Reading an antibody interface with archaeal ribonuclease P protein component 4

Target sequence: MVKVSIKTARQQTAKSRIKTLFEEAEKRQQYAKRYITLARKIAQKNNVRIPLELRRRFCKNCNAYLIPGKNCRIRTYKQKVIIRCLECHTIKRIPVKKR

Starting antibody Fv: VH: QVQLVESGGGVVQPGRSLRLSCAASGFDFIILFMHWVRQAPGKGLEWVAVIIWIIDKEYYTDSVKGRFTISRDNSKNTLYLQMNTLRAEDTAVYYCARAGSDKNNYYGQLMDVWGKGTTVTVSS VL: DIQMTQSPSSLSASVGDRVTITCRASQSIGGDLNWYQQKPGKAPKLLIYAASKLYSGVPSRFSGSGSGTDFTLTISSLQPEDFATYYCQQDYGIELTFGGGTKVEIK

In silico complex, binder last:
């Protein structure tokens, strides 16, 4: 009971901190890699998963916060969304079918 | 049969609001990016907005930022443009267009299907 | 933002003429350029994508070339149905931009 309650509270705090760091990364692009790096460490330490929509907003290779038209390109190709990071040139391919 | 049909245009006074709709049929609405493009009378084409559902982000041309909101309802295969604080310079034919087609190996953001347009006139 | 400068703004030509329209980007866009045809009262129609690839159903008299910042649409032998306005459009960025258009007129 207490153990489950403490774990849940820690995970909720971690999720809130991750959200805040992503918001700050968008606002303060010069610090964005630091914020994303920290958000990933918080998620790992607390066994929480970064939400899918946020996982699609940073480059897993270089921790850049991805801003289409500035430091990444988004295109469609053969029913996939292709996201290319322009800082490290890593490509992420996302199938668009949800089923 | 791939089809886009715009609606919701009309004549309104400056400062008023309109909501445009674009009904899509004949393709999987979820897998394609959707755009609004406008054309003022006697003028060229101007891109207005896009919605990218996969990252939950919308992008707008500078002249409409803060006034227009693009949205979609995937259950209805419908794209929307909420236009607030309308100005005379927003007077145009508004087209919806799909980008990214499955007809070729490379789709980019080419717009291969367009609606017929809906006319918005903002005048006093 | 990526500005597209299209020239000429209009031209007059006869059936059978070779017509050349140019489009310049304010920064390098690689080959990420599309061309559209628009007739009065109608929606635009895609002609060329990826700078040089002919869209399905478009006559072979249309061709596109260029990369980087300078692009060209060519109509090798102008036909009566080709009198229209032509637009280039970059899709390098997520915020798309069109050129100002080139009106192709009789004579």
């Amino acid at each position: 009971m207490v153990k489950v309650s403490i774990k849940t509270a820690r995970q909720q705090t971690a999720k809130s901190r991750i959200k805040t760091l992503f918001e700050e990364a968008e606002k303060r692009q010069q610090y964005a890699k630091r914020y994303i790096t920290l958000a990933r460490k918080i998620a790992q330490k607390n066994n929480v998963r970064i939400p899918l929509e946020l996982r699609r907003r940073f480059c897993k290779n270089c921790n850049a916060y991805l801003i289409p038209g500035k430091n990444c390109r988004i295109r469609t190709y053969k029913q996939k969304v292709i996201i290319r990071c322009l800082e490290c040139h890593t490509i992420k391919r996302i199938p668009v079918k949800k089923r | 049969q791939v089809q886009l049909v715009e609606s919701g245009g009309g004549v309104v006074q400056p400062g008023r609001s309109l909501r445009l709709s674009c009904a899509a049929s004949g393709f999987d609405f979820i897998i394609l990016f959707m755009h609004w493009v406008r054309q003022a009378p006697g003028k060229g084409l101007e891109w207005v907005a896009v919605i990218i559902w996969i990252i939950d982000k919308e992008y707008y041309t500078d002249s409409v930022k803060g006034r227009f909101t693009i949205s979609r309802d995937n259950s209805k295969n419908t794209l929307y443009l909420q236009m607030n604080t309308l100005r005379a310079e927003d007077t145009a034919v508004y087209y919806c267009a799909r980008a990214g087609s499955d007809k070729n190996n490379y789709y980019g953001q080419l717009m291969d299907v367009w609606g017929k347009g809906t006319t918005v006139t903002v005048s006093s | 933002d990526i500005q597209m400068t299209q020239s000429p703004s209009s031209l007059s030509a006869s059936v059978g003429d070779r017509v050349t329209i140019t489009c310049r980007a304010s920064q390098s866009i690689g080959g990420d350029l599309n061309w559209y045809q628009q007739k009065p009262g109608k929606a635009p129609k895609l002609l060329i994508y990826a700078a040089s690839k002919l869209y399905s159903g478009v006559p072979s008299r249309f061709s596109g070339s260029g990369s980087g910042t300078d692009f060209t649409l060519t109509i090798s032998s102008l036909q009566p149905e080709d009198f229209a306005t032509y637009y280039c459009q970059q899709d390098y960025g997520i915020e798309l931009t069109f050129g100002g258009g080139t009106k192709v007129e009789i004579k």

Binder residues are marked HC (heavy chain) or LC (light chain), and unmarked residues are the target's. Numbering is sequential along each chain. Every structure and outcome here is a computational prediction, not an assay result.

The site combines strand residues (I74, V81, I94), loop residues (P68, V96) and arginines. Initially, HC CDR-H1 and CDR-H2 cover the nonpolar side chains, HC K57 forms a salt bridge with helical E26, and LC D32 and LC D91 pair with strand arginines. Each design is made from the best so far, the reference, and compared with it.

1. How do HC swaps I to T at position 54, Y to K at 59 (both CDR-H2) and Y to M at 106 (CDR-H3) alter the interaction? It is predicted to be greatly diminished, with no reliable pose. In the reference, HC I54 nestles against R56, V81 and I94, and HC Y59 against P68. Polar replacements may suit these surfaces poorly.

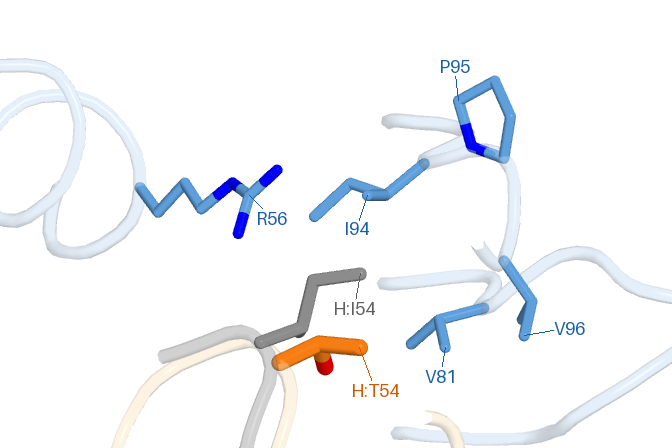
HC I to T at 54 near R56, V81 and I94, with old side chain gray, new orange and target residues blue. Dashes in these pictures mark polar contacts in a single prediction; the text counts only contacts that most of the models share.

2. If we swap HC I to N at position 30 (CDR-H1), HC G to Q at 100 (CDR-H3) and LC G to S at 31 (CDR-L1), do we lose affinity? No, predicted affinity is about the same. None of these positions had a lasting contact, and only HC N30 finds one, with R99.

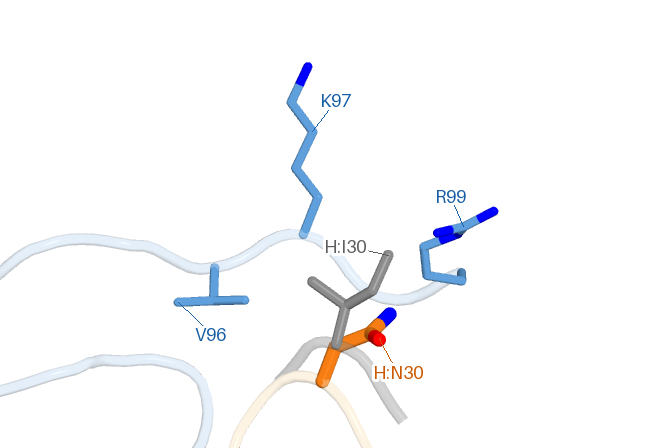
HC I to N at 30, with V96, K97 and R99.

3. Should we expect HC CDR-H3 swaps N to Y at position 105, Y to D at 106 and Q to I at 109 to change binding? Modelled binding stays essentially intact. The original residues only graze the target. HC D106 now rests against Y77, while LC Y92 leaves R73, perhaps an even trade.

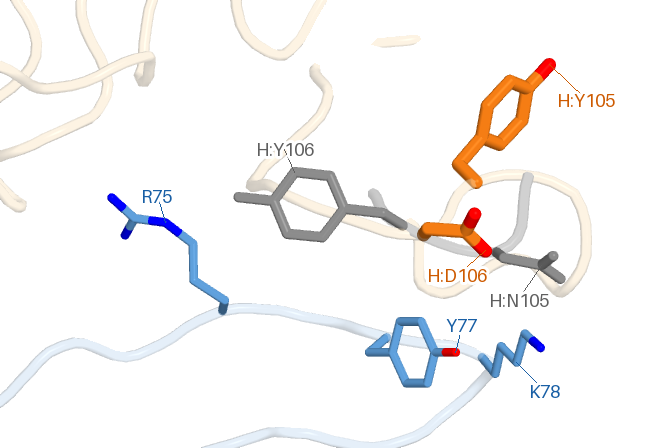
HC Y to D at 106 and N to Y at 105, with R75, Y77 and K78.

4. Do HC CDR-H1 swaps I to N at position 30 and F to Y at 33 make the association less stable? No, computed stability is similar. Tyrosine keeps the aromatic ring against I74, and HC N30 makes no lasting contact.

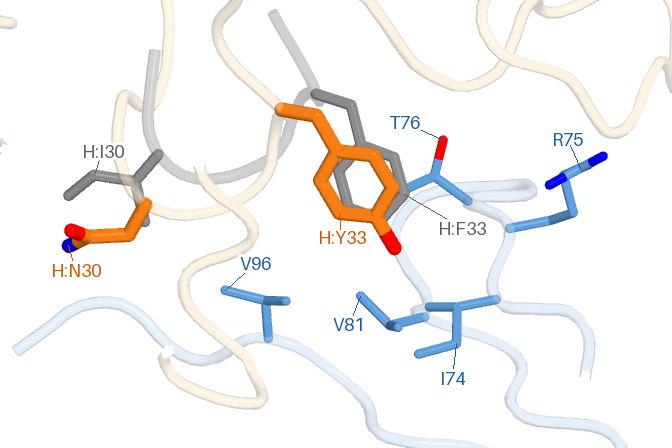
HC F to Y at 33 and I to N at 30, with I74, T76 and V96.

5. With HC I to T at position 54 and LC D to G at 32 (CDR-L1), is binding stronger or weaker? Much weaker, by prediction, and no convincing pose emerges. Glycine cannot keep the salt bridges to R73 and R75, and threonine again brings a hydroxyl to a nonpolar patch. Either could be responsible.

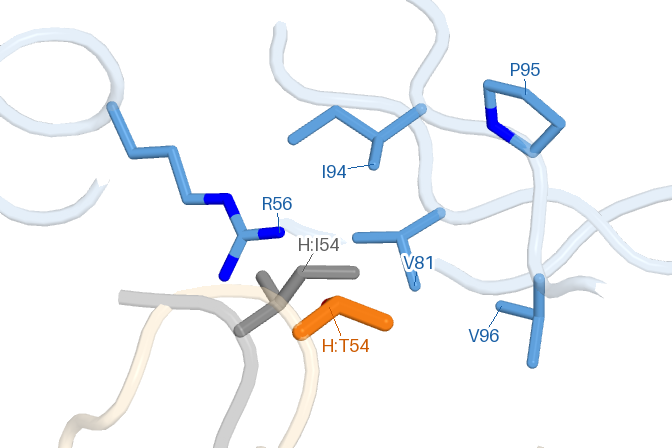
HC I to T at 54, with R56, V81 and I94.

6. What do HC I to N at position 30, HC Q to H at 109 and LC Y to K at 92 (CDR-L3) do to the interaction? It is predicted to be enhanced, and this design becomes the reference. Where glutamine only brushed R75, HC H109 hydrogen-bonds to the I74 backbone, a plausible source of the gain. LC K92 gives up tyrosine's packing on R73, and HC N30 just skims V96 and R99.

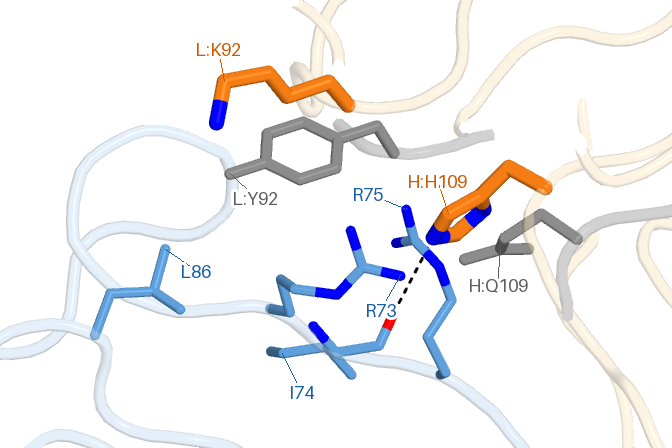
LC Y to K at 92 and HC Q to H at 109, with R73, I74 and R75.

7. If we swap HC W to F at position 53 (CDR-H2), HC Y to D at 59 and LC G to T at 93 (CDR-L3), do we lose affinity? Yes, predicted affinity falls steeply, leaving no trustworthy pose. The ring that covered V96 shrinks, the one on P68 gives way to a charge, and a glycine near G69 gains bulk. Their effects cannot be separated.

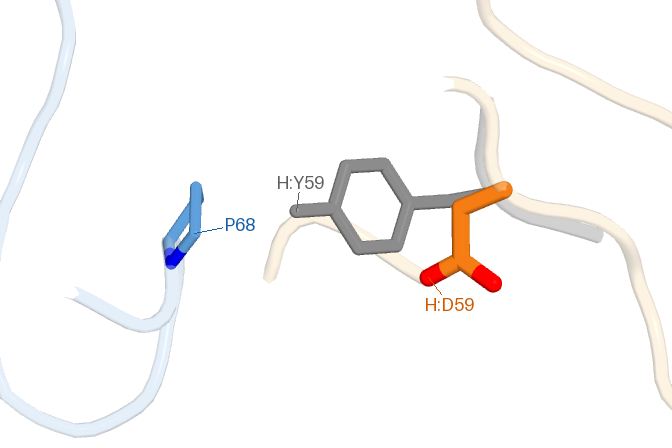
HC Y to D at 59, with P68.

8. Should HC swaps F to M at position 33, I to M at 55 (CDR-H2) and G to E at 100 leave binding intact? Yes, predicted binding is about level, though the pose shifts. HC M33 loses the ring's contacts with I74, T76 and V81, while flexible HC M55 extends beyond R56 and I74 to R57, L66 and P68. Loss and gain may cancel. HC E100 finds no partner.

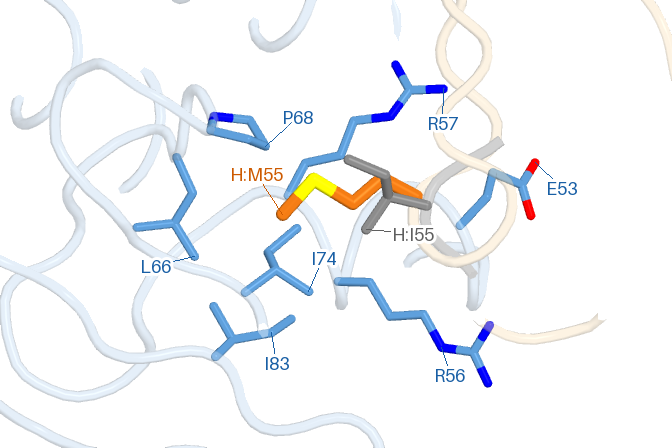
HC I to M at 55, with R56, R57, L66, P68 and I74.

9. Do HC swaps Y to L at position 59 and Y to L at 106 destabilize the association? Yes, it is predicted to be far less stable, with no dependable pose. HC Y106 was only lightly engaged, so suspicion falls on HC 59, where leucine may not replace a flat ring against P68.

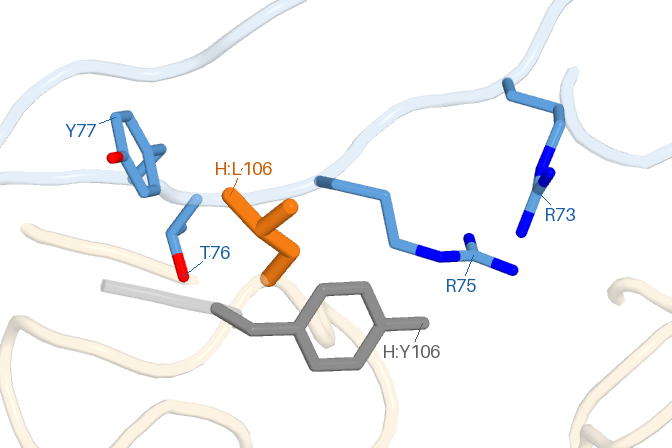
HC Y to L at 106, with R75, T76 and Y77.

10. With HC swaps L to G at position 32 (CDR-H1), W to Y at 53 and G to K at 108 (CDR-H3), is binding stronger or weaker? Weaker, in the model. HC G32 loses a light touch on T76, HC Y53 loses tryptophan's hold on V96, and HC K108 sits near R75, where like charges probably repel.

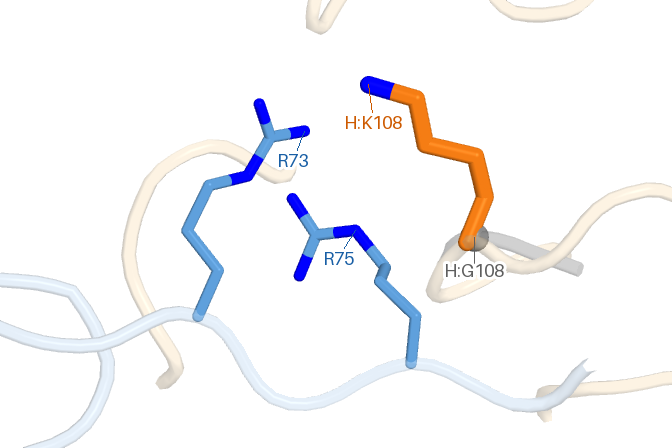
HC G to K at 108, with R73 and R75.

11. How do HC swaps I to H at position 31 (CDR-H1), I to Q at 55 and Y to F at 59 alter the interaction? It is predicted to be diminished. HC F59 still meets P68. HC H31 and HC Q55 trade packing on Q79 and I74 for hydrogen bonds to the K97 and R56 backbones, while HC I54 loses its backbone bond to R56. The new polar contacts apparently do not compensate.

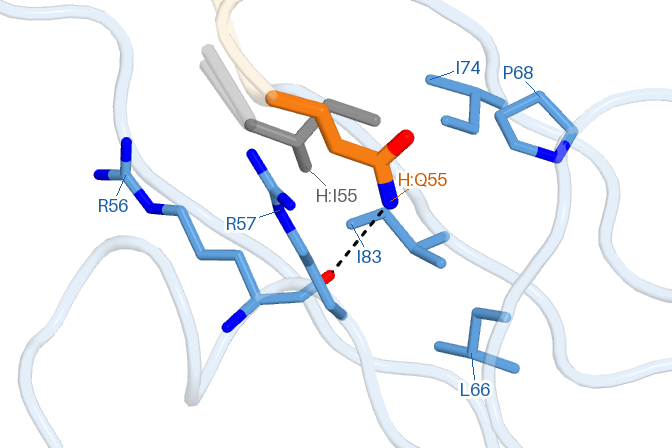
HC I to Q at 55, with R56, R57, P68 and I74.

12. If we swap HC F to N at position 33 and HC I to W at 55, do we lose affinity? Yes, predicted affinity plunges and no credible pose remains. Asparagine removes the ring from I74, T76 and V81. Since that loss was tolerated in design 8, asparagine's polarity or tryptophan's bulk may be the trouble.

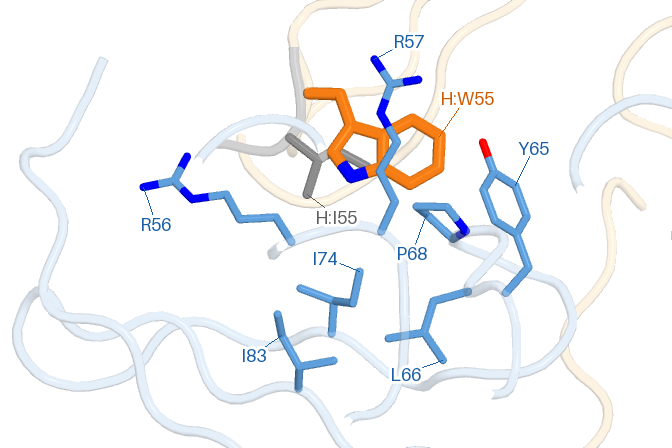
HC I to W at 55, with R56, R57, L66 and I74.

13. Should we expect HC I to V at position 54, HC I to M at 55 and LC I to V at 94 (CDR-L3) to change binding? Yes, predicted binding improves greatly, giving a new reference. HC V54 lets go of I94 but keeps R56 and V81, and LC V94 stays on P68. HC M55 adds packing on R57 and I83. Its longer reach may pay off here, with HC F33 retained, though no swap is tested alone.

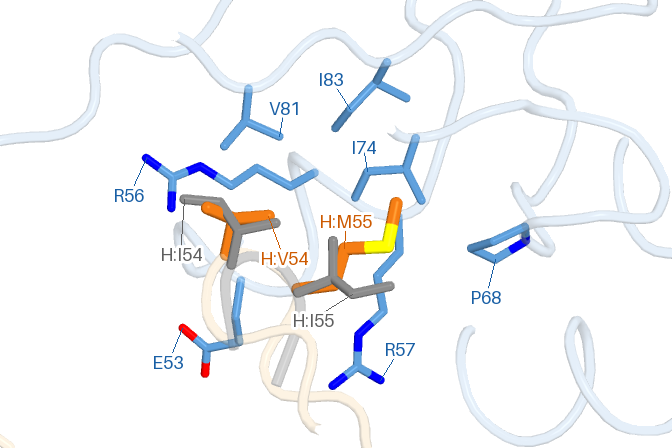
HC I to M at 55 and I to V at 54, with R56, R57, I74, V81 and I83.

14. Do HC CDR-H2 swaps M to I at position 55 and K to E at 57 make the association less stable? Yes, computed stability drops sharply. HC I55 engages only R56, abandoning I74 and I83. HC E57 loses the salt bridge to E26, and removing lysine's positive charge from beside R57 evidently does not offset these losses.

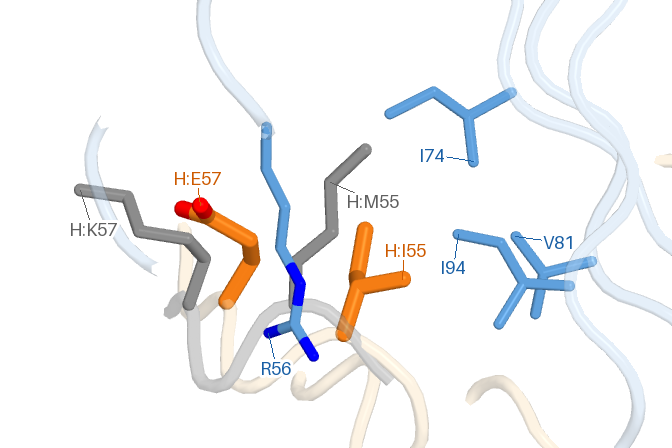
HC M to I at 55 and K to E at 57, with R56 and I74, the old binder overlaid on the new pose.

15. With HC swaps I to V at position 31 and V to T at 54, is binding stronger or weaker? Far weaker, as modelled. HC V31 keeps V96 and adds Q79, but HC T54 loses both packing and the backbone hydrogen bond at R56. Threonine matches valine in shape, so its polarity is the likely problem, consistent with designs 1 and 5.

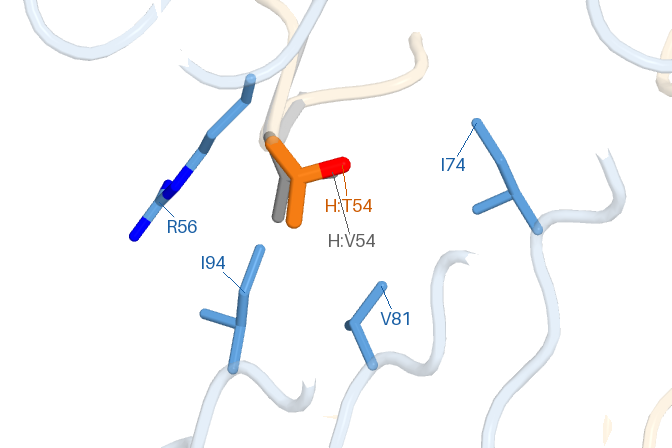
HC V to T at 54, with R56, V81 and I94.

16. How do HC swaps N to Y at position 105 and G to R at 108 alter the interaction? It is predicted to be greatly diminished. HC 105 moves from grazing Y77 to grazing R75, HC R108 finds no stable partner, and HC N104 leaves K78. These small changes hardly explain the drop, though design 10 also suffered with a long, positive side chain at HC 108.

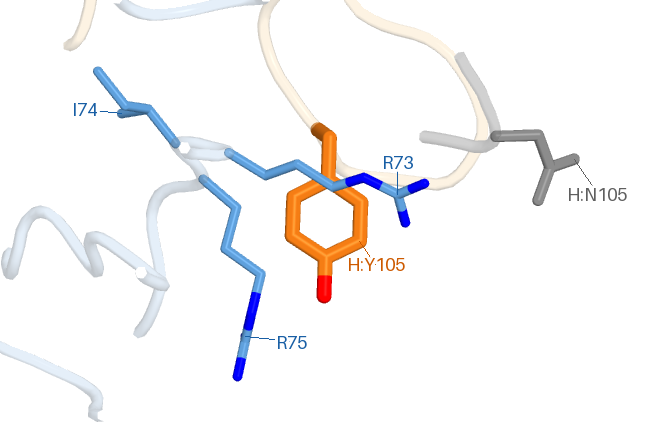
HC N to Y at 105, with R73, I74 and R75, the old binder overlaid on the new pose.

17. If we swap HC I to L at position 31 and HC Y to K at 106, do we lose affinity? No, predicted affinity rises, and this design becomes the reference. HC L31 spreads from V96 to T76, Q79 and K80, and HC K106 settles against Y77, which tyrosine only brushed. HC G108 gains backbone hydrogen bonds with T76, and HC D28 bonds to Q79. Together these seem to outweigh lost contacts, including HC Y59 with P68 and LC D91 with R75.

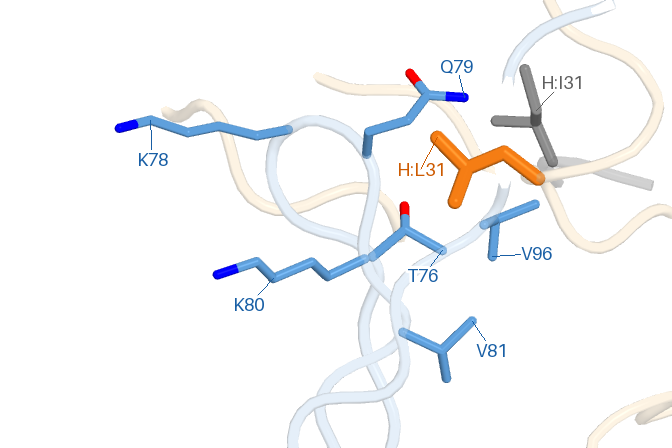
HC I to L at 31, with T76, Q79, K80 and V96.

Design 17 is the best overall. It carries the swaps from designs 6, 13 and 17, has a confidently modelled interface, and is predicted to bind far better than the start.

Final sequence: VH: QVQLVESGGGVVQPGRSLRLSCAASGFDFNLLFMHWVRQAPGKGLEWVAVIIWVMDKEYYTDSVKGRFTISRDNSKNTLYLQMNTLRAEDTAVYYCARAGSDKNNKYGHLMDVWGKGTTVTVSS VL: DIQMTQSPSSLSASVGDRVTITCRASQSIGGDLNWYQQKPGKAPKLLIYAASKLYSGVPSRFSGSGSGTDFTLTISSLQPEDFATYYCQQDKGVELTFGGGTKVEIK

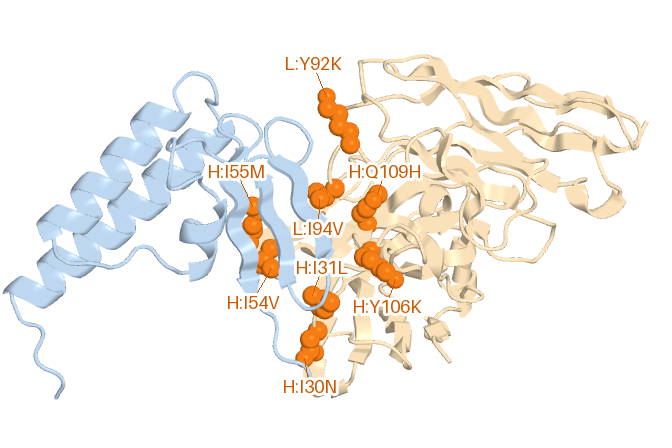
The whole final complex, target pale blue and binder pale orange, with side chains that differ from the start as orange spheres.

What does this target want? The predictions favor nonpolar cover over I74, V81, I83 and V96: leucine at HC 31, an aromatic ring at HC 33, tryptophan at HC 53, valine at HC 54 and flexible methionine at HC 55. Around that core, they favor HC K57 paired with E26, LC D32 paired with R73 and R75, and hydrogen bonds to the R75–T76 strand from histidine at HC 109 and the glycine backbone at HC 108.

They argue against threonine at HC 54, glutamine or tryptophan at HC 55, smaller rings at HC 53 and long, positive side chains at HC 108. Every design replacing HC Y59 also fares worse, although its P68 contact is absent from the final model. Because swaps always come in groups, each preference remains an inference.